Substitutions in a minibinder against a YecA family protein

The most distinctive residue at this site is a phenylalanine wedged in sequence between two glutamates, in a loop of the target, a YecA family protein from Aeromonadales. The helices on either side of that loop offer a mix of hydrophobic and acidic side chains. All structures and outcomes here are computed by a model, and none is measured.

Target sequence: MNDNARLNFDAFTTLLEQHNMVVTAAEVHGVICGLICGGMARDDARWQQHFNELLNDGFGLPAELKKAVNLLFNRVYEDLIEQSRFELLLPADEEPLDDRLDAMMEWAGAFLAGFGVVQQELNKASPELQEMIQDISSITQVSGEFEQEDEESEAAFVVLYEHLKLGATLAFEEFGKGRPTPARPTLH

Starting binder sequence: MRFLRPIQGLIDDVRERLKKRGADDLEEFLELVDEIEESDEITFSRIRKIVRFYREVNEDDDQ

The binder has 63 residues, so any higher number below belongs to the target. At the start, the binder's third helix lies near that phenylalanine, Phe146, and contributes Phe44, Ile47, Val51 and several arginines. Near the binder's N-terminus, Leu4, Arg5 and Pro6 form a second patch around the target's Asp135 and His163.

Trial 1 is S45E, in the binder's third helix, where Ser45 only grazes the target's Glu145 and Phe146. The substitution is predicted to improve binding by a large margin. Glu45 lies against Phe146 and Glu147, makes a backbone-to-backbone hydrogen bond with Glu145, and hydrogen bonds to the backbone of Glu147. The binder's Glu41 and Phe44 also gain contact with this loop. A closer fit to the loop seems to outweigh the nearby negative charge of Glu147. S45E is carried forward.

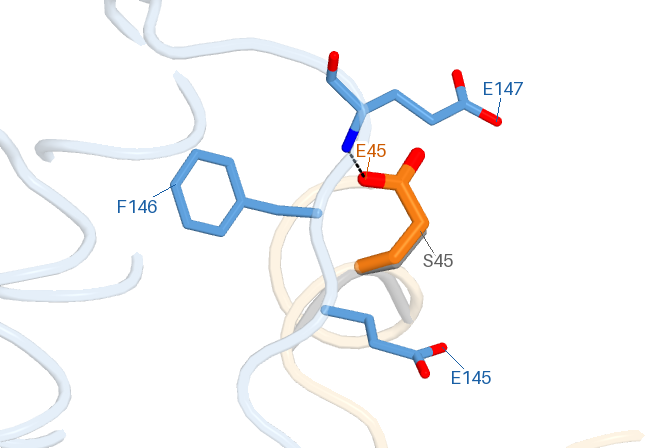
S45E beside the target's Glu145, Phe146 and Glu147, with the old side chain in gray, the new one in orange and target residues in blue. Each close-up shows one of several predicted models, with close polar atoms joined by dashes; only those that persist from model to model count as bonds in the text.

Trial 2, E45V, replaces that glutamate and its contacts along Glu145 to Glu147 with a short, branched side chain. The modelled complex seems far more loosely bound than the best design so far. Val45 keeps the backbone bond to Glu145 and still touches Phe146, but loses Glu147, and the contacts just gained by Glu41 and Phe44 disappear. Since serine also falls well short of glutamate, this position likely needs both reach and a polar tip. Glu45 stays.

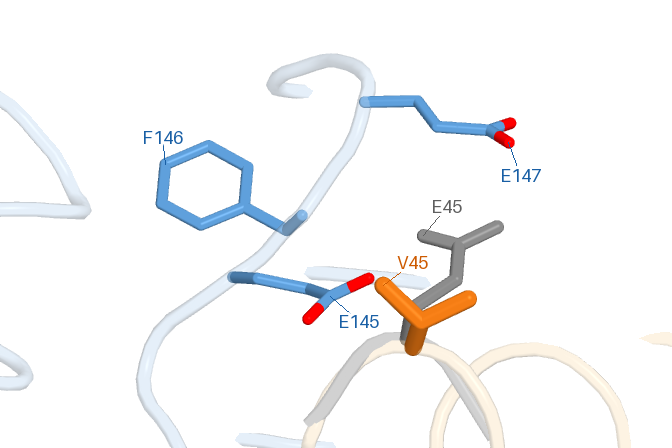
E45V with the target's Glu145, Phe146 and Glu147.

Trial 3 is R2H, in the binder's N-terminal loop, where Arg2 forms a salt bridge with the target's Glu131. Predicted binding is about steady. His2 makes no consistent contact with the target, which suggests that this salt bridge contributes little. The substitution is not kept.

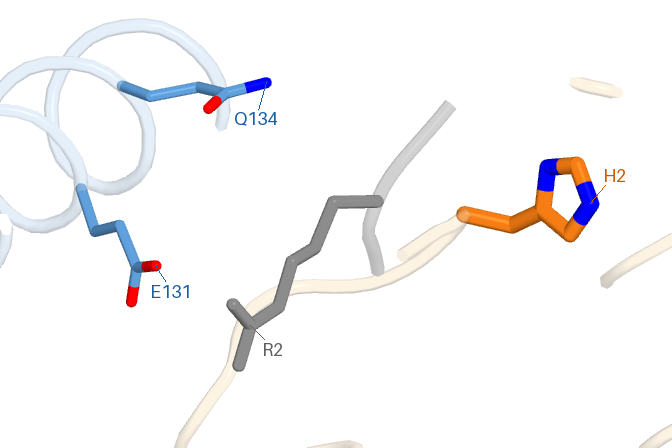
R2H with the target's Glu131 and Gln134.

Trial 4 is I42E, in the loop before the binder's third helix. Ile42 shares a backbone hydrogen bond with the target's Ser143. The substitution is expected to impair binding severely, and the model cannot place the binder reliably, so there are no new contacts to read. Perhaps a hydrophobic side chain helps shape this loop, or a carboxylate is unwelcome so near an acidic surface. Ile42 is retained.

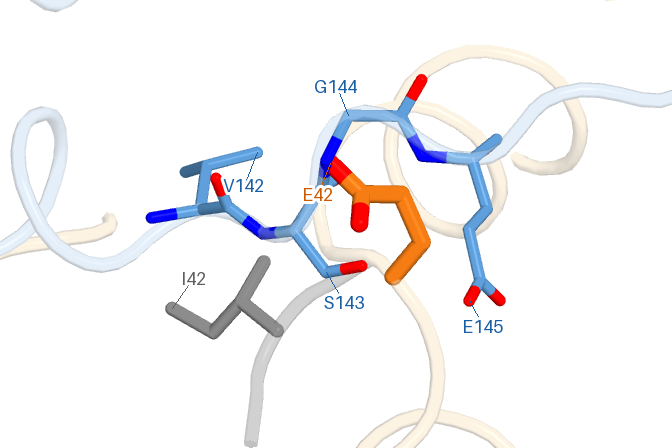
I42E laid onto the earlier design's pose, with the target's Val142, Ser143, Gly144 and Glu145.

Trial 5, R55N, changes a residue farther along the third helix, where Arg55 forms salt bridges with the target's Glu151 and Glu152. The predicted complex seems about as tightly bound as before. Asn55 only brushes Glu152. Salt bridges at the edge of an interface often add little, because water solvates the separated charges well, and that may apply here. The design keeps Arg55.

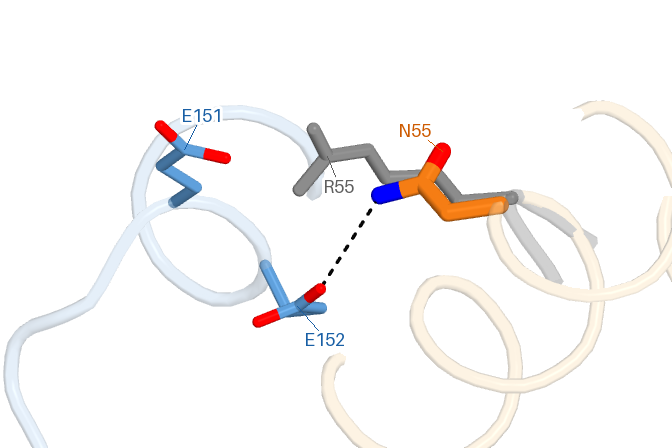
R55N with the target's Glu151 and Glu152.

Trial 6 is F44Y. The binder's Phe44 nestles among the target's Leu101, Gly144, Phe146, Ser153, Ala156, Phe157 and Leu160, while its backbone hydrogen bonds to that of Ser143. Computed binding is lower. Tyr44 keeps the backbone bond but loses Ser153, Ala156 and Phe157, touching Met105 and more of the target's loop instead. The likely explanation is that this largely hydrophobic pocket accommodates the added hydroxyl poorly, so the ring shifts. Phe44 stays.

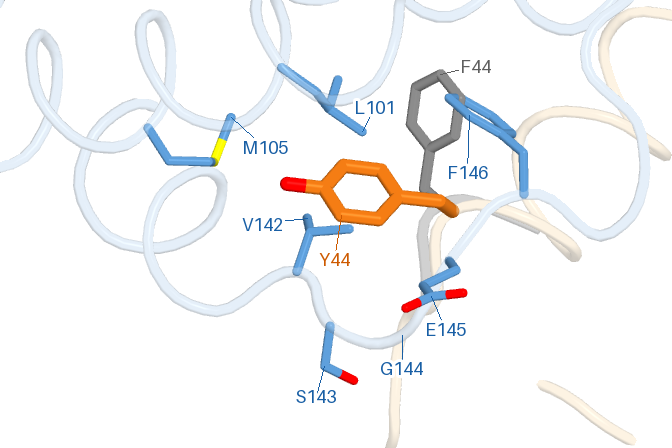
F44Y with the target's Leu101, Met105 and the stretch from Val142 to Phe146.

Trial 7 is R48Q, one helical turn beyond Phe44. Arg48 forms a salt bridge with the target's Asp150 and rests against Glu152 and Ser153. The substitution is predicted to weaken binding. Gln48 still touches Glu152 and Ser153 and hydrogen bonds to Asp150 and the backbone of Gln148, but the charge pairing is gone. The binder's Glu45 also loses its contact with Phe146 and its bond to the Glu147 backbone. Neutral hydrogen bonds appear to be an incomplete replacement for arginine here, and Arg48 remains.

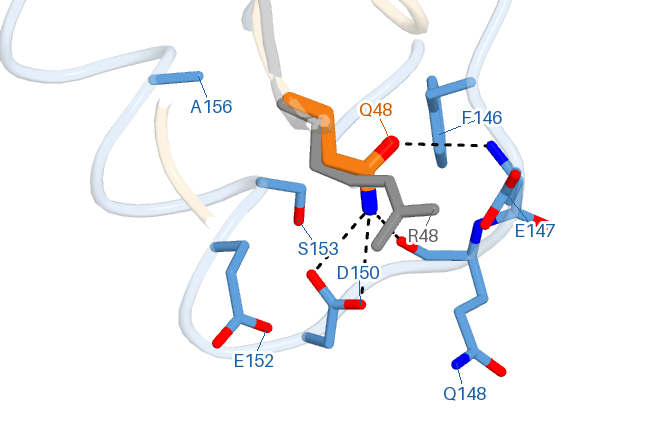
R48Q with the target's Phe146, Glu147, Gln148, Asp150, Glu152, Ser153 and Ala156.

Trial 8, I42L, returns to the binder's Ile42, whose contact is the backbone bond with Ser143. The modelled complex seems more tightly bound. Leu42 makes only glancing contact with the target's Gln141, Val142 and Ser143, and the backbone bond is no longer seen, so the contacts do not explain the gain. Leucine stays hydrophobic, unlike the glutamate tried earlier, and moving the branch away from the backbone may let the loop settle more comfortably. I42L joins S45E in the best design so far.

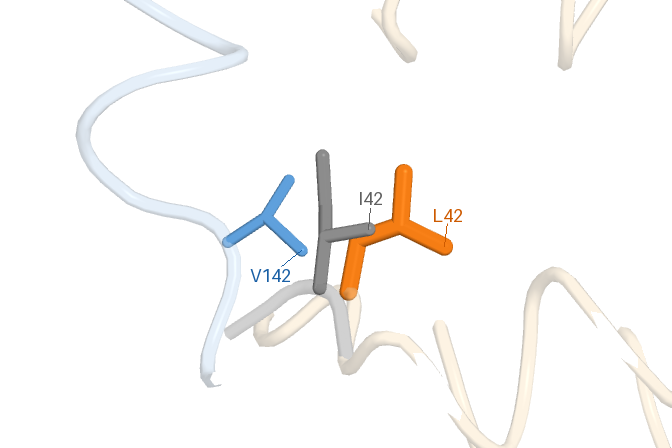
I42L with the target's Val142.

Trial 9 is R2H again, now in the Leu42 background, where Arg2 pairs with the target's Asp135. Predicted binding is essentially unchanged. His2 skims Glu131, Gln134 and Asp135. An arginine that switches partners between models and can be replaced in either is probably a minor contributor. Arg2 is left in place.

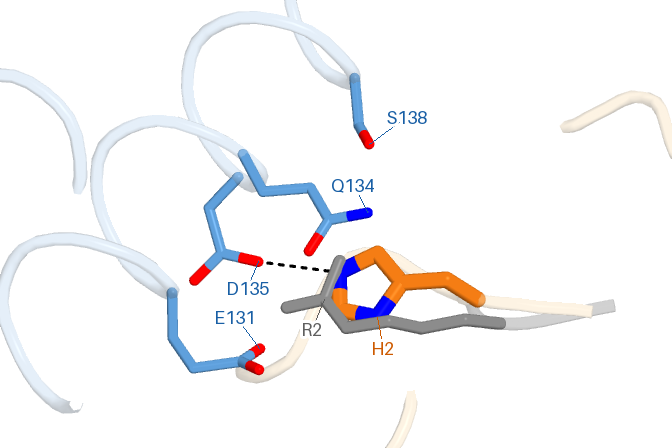
R2H with the target's Glu131, Gln134, Asp135 and Ser138.

Trial 10 is F44R, at the binder's phenylalanine in the pocket lined by Leu97, Leu101, Phe146, Ala156, Phe157 and Leu160. It is expected to impair binding greatly, and no trustworthy placement of the binder emerges. Burying a charge among these side chains would be costly, however acidic the surrounding surface. Together with the tyrosine result, this points to a pocket that prefers a nonpolar ring. Phe44 is kept.

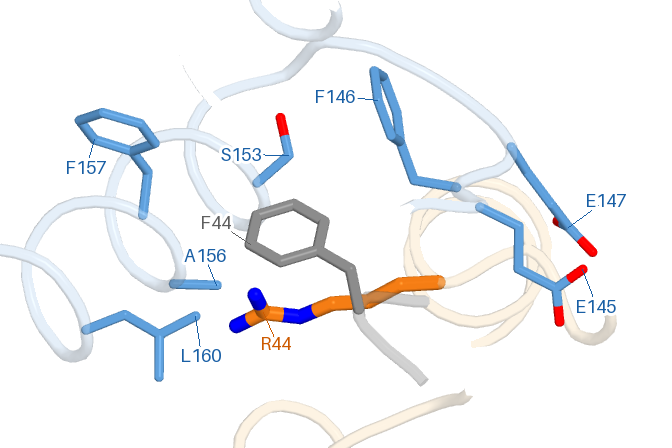
F44R laid onto the earlier design's pose, with the target's Glu145, Phe146, Glu147, Ser153, Ala156, Phe157 and Leu160.

Trial 11 is R5F, in the binder's first helix. Arg5 forms salt bridges with the target's Glu128, Glu131 and Asp135, and its backbone also hydrogen bonds to Asp135. The predicted complex seems much more loosely bound. Phe5 keeps the backbone bond and lies against Asp135, but every salt bridge at this position is lost. A neutral ring presumably cannot compensate for crowding a cluster of carboxylates. Arg5 stays.

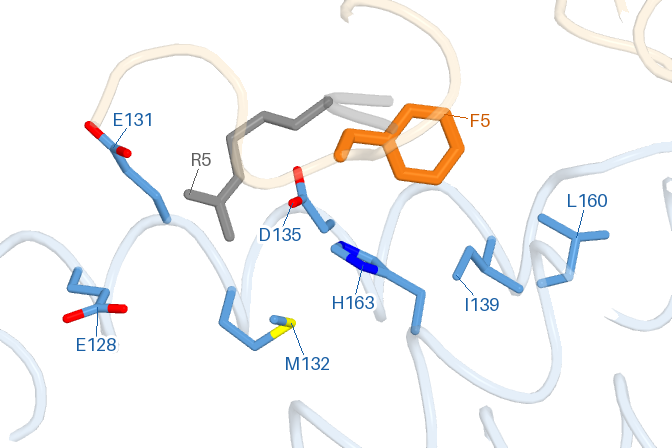
R5F with the target's Glu128, Glu131, Met132, Asp135, Ile139, Leu160 and His163.

Trial 12, R5W, puts a larger aromatic in place of the same arginine and its links to the acidic cluster. Computed binding is far lower. Trp5 contacts the target's His163 and loses even the backbone bond to Asp135. Both aromatic results suggest that positive charge matters here and that bulk is no replacement. Arg5 again remains.

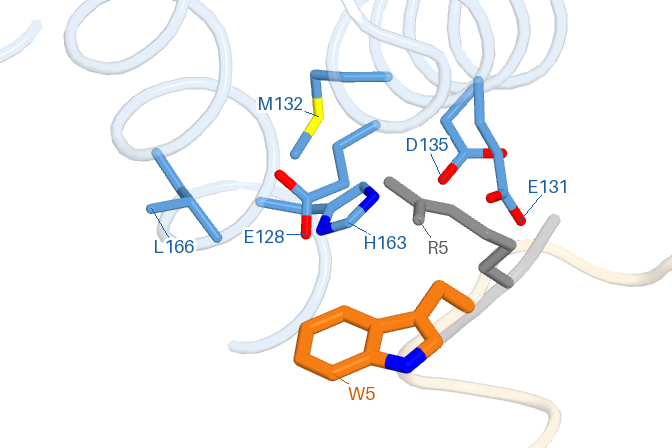
R5W with the target's Glu128, Glu131, Met132, Asp135, His163 and Leu166.

Trial 13 is T43Y. The binder's Thr43 sits in the loop just before Phe44, against the target's Ser143. The substitution is predicted to impair binding badly, and the model finds no dependable arrangement of the complex. Any reason is therefore tentative: tyrosine may be too large where the two backbones approach, or threonine may help cap the start of the third helix. Thr43 is retained.

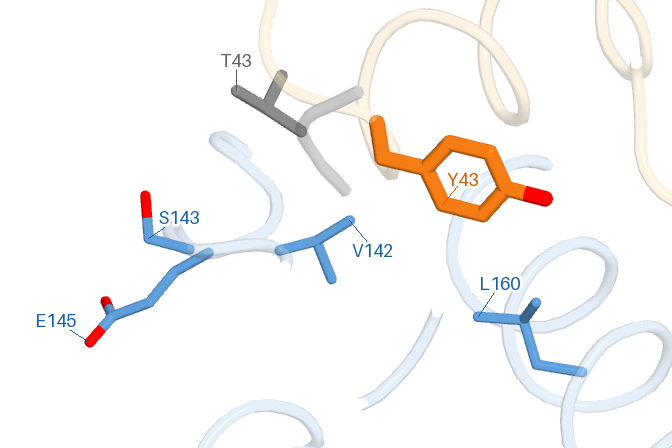
T43Y with the target's Val142, Ser143, Glu145 and Leu160.

Trial 14 is L4P, just before the binder's first helix, where Leu4 touches the target's Asp135, Ser138 and Ile139. The modelled complex seems more tightly bound. Pro4 keeps Ser138 and Ile139 and gives up Asp135, while the binder's Arg2 gains a hydrogen bond to Gln134 and Leu42 settles against Val142. Proline restricts the backbone, so it may hold this segment in a suitable shape next to Arg5. L4P is carried forward.

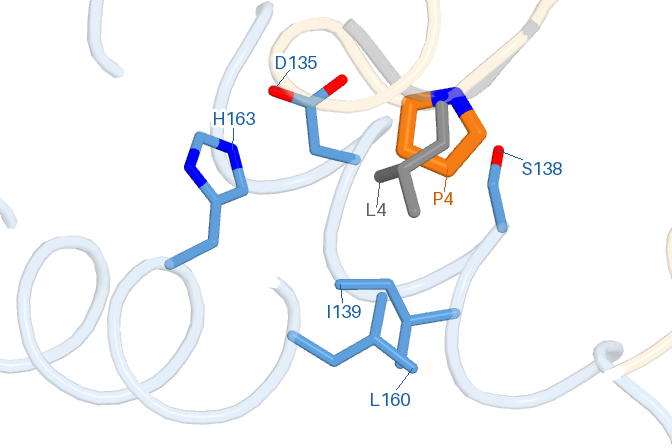
L4P with the target's Asp135, Ser138, Ile139, Leu160 and His163.

Trial 15 is E27P, in the binder's second helix, where Glu27 has no consistent contact with the target. Predicted binding is lower. Pro27 makes no such contact either, so the interface offers no direct explanation. Proline lacks the backbone NH used in helical hydrogen bonding and may disturb the fold that supports the binding surface. Glu27 stays.

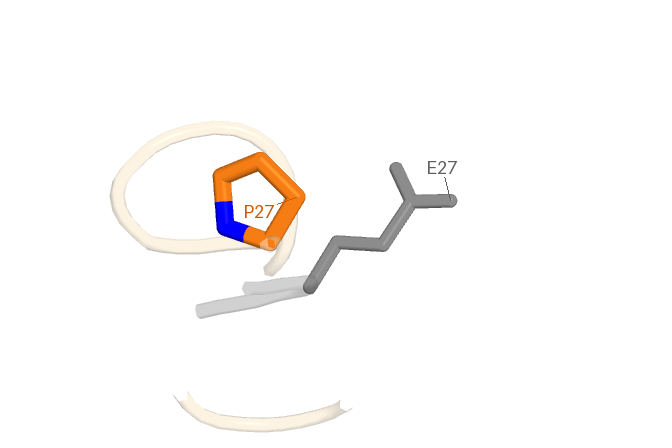
E27P, with no target residue close enough to be drawn.

The best design overall carries L4P/I42L/S45E and is predicted to bind far better than the start, with a confidently modelled interface.

Final binder sequence: MRFPRPIQGLIDDVRERLKKRGADDLEEFLELVDEIEESDELTFERIRKIVRFYREVNEDDDQ

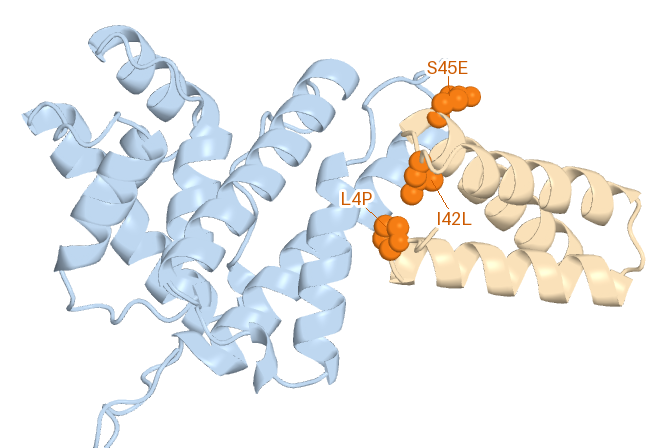
The whole final complex, with the target in pale blue, the binder in pale orange and the side chains that differ from the start as orange spheres.

For this target, the predictions favor a nonpolar ring at binder position 44, with phenylalanine filling the pocket beside the target's Phe146. The binder's Ile47 and Val51 add hydrophobic contact nearby, though neither is varied here. Along the target's loop, the preferred binder residues are leucine at 42, a compact threonine at 43, and glutamate at 45, which reaches the Glu147 backbone. Arginine is favored at 5, facing the acidic cluster around Asp135, and at 48, facing Asp150, whereas the arginines at 2 and 55 look replaceable. Proline suits the loop at 4 but not the helix at 27. The changes to avoid, on these predictions, are added polarity or charge at 44, an acid at 42, a bulky ring at 43, a short side chain at 45, and loss of positive charge at 5 or 48.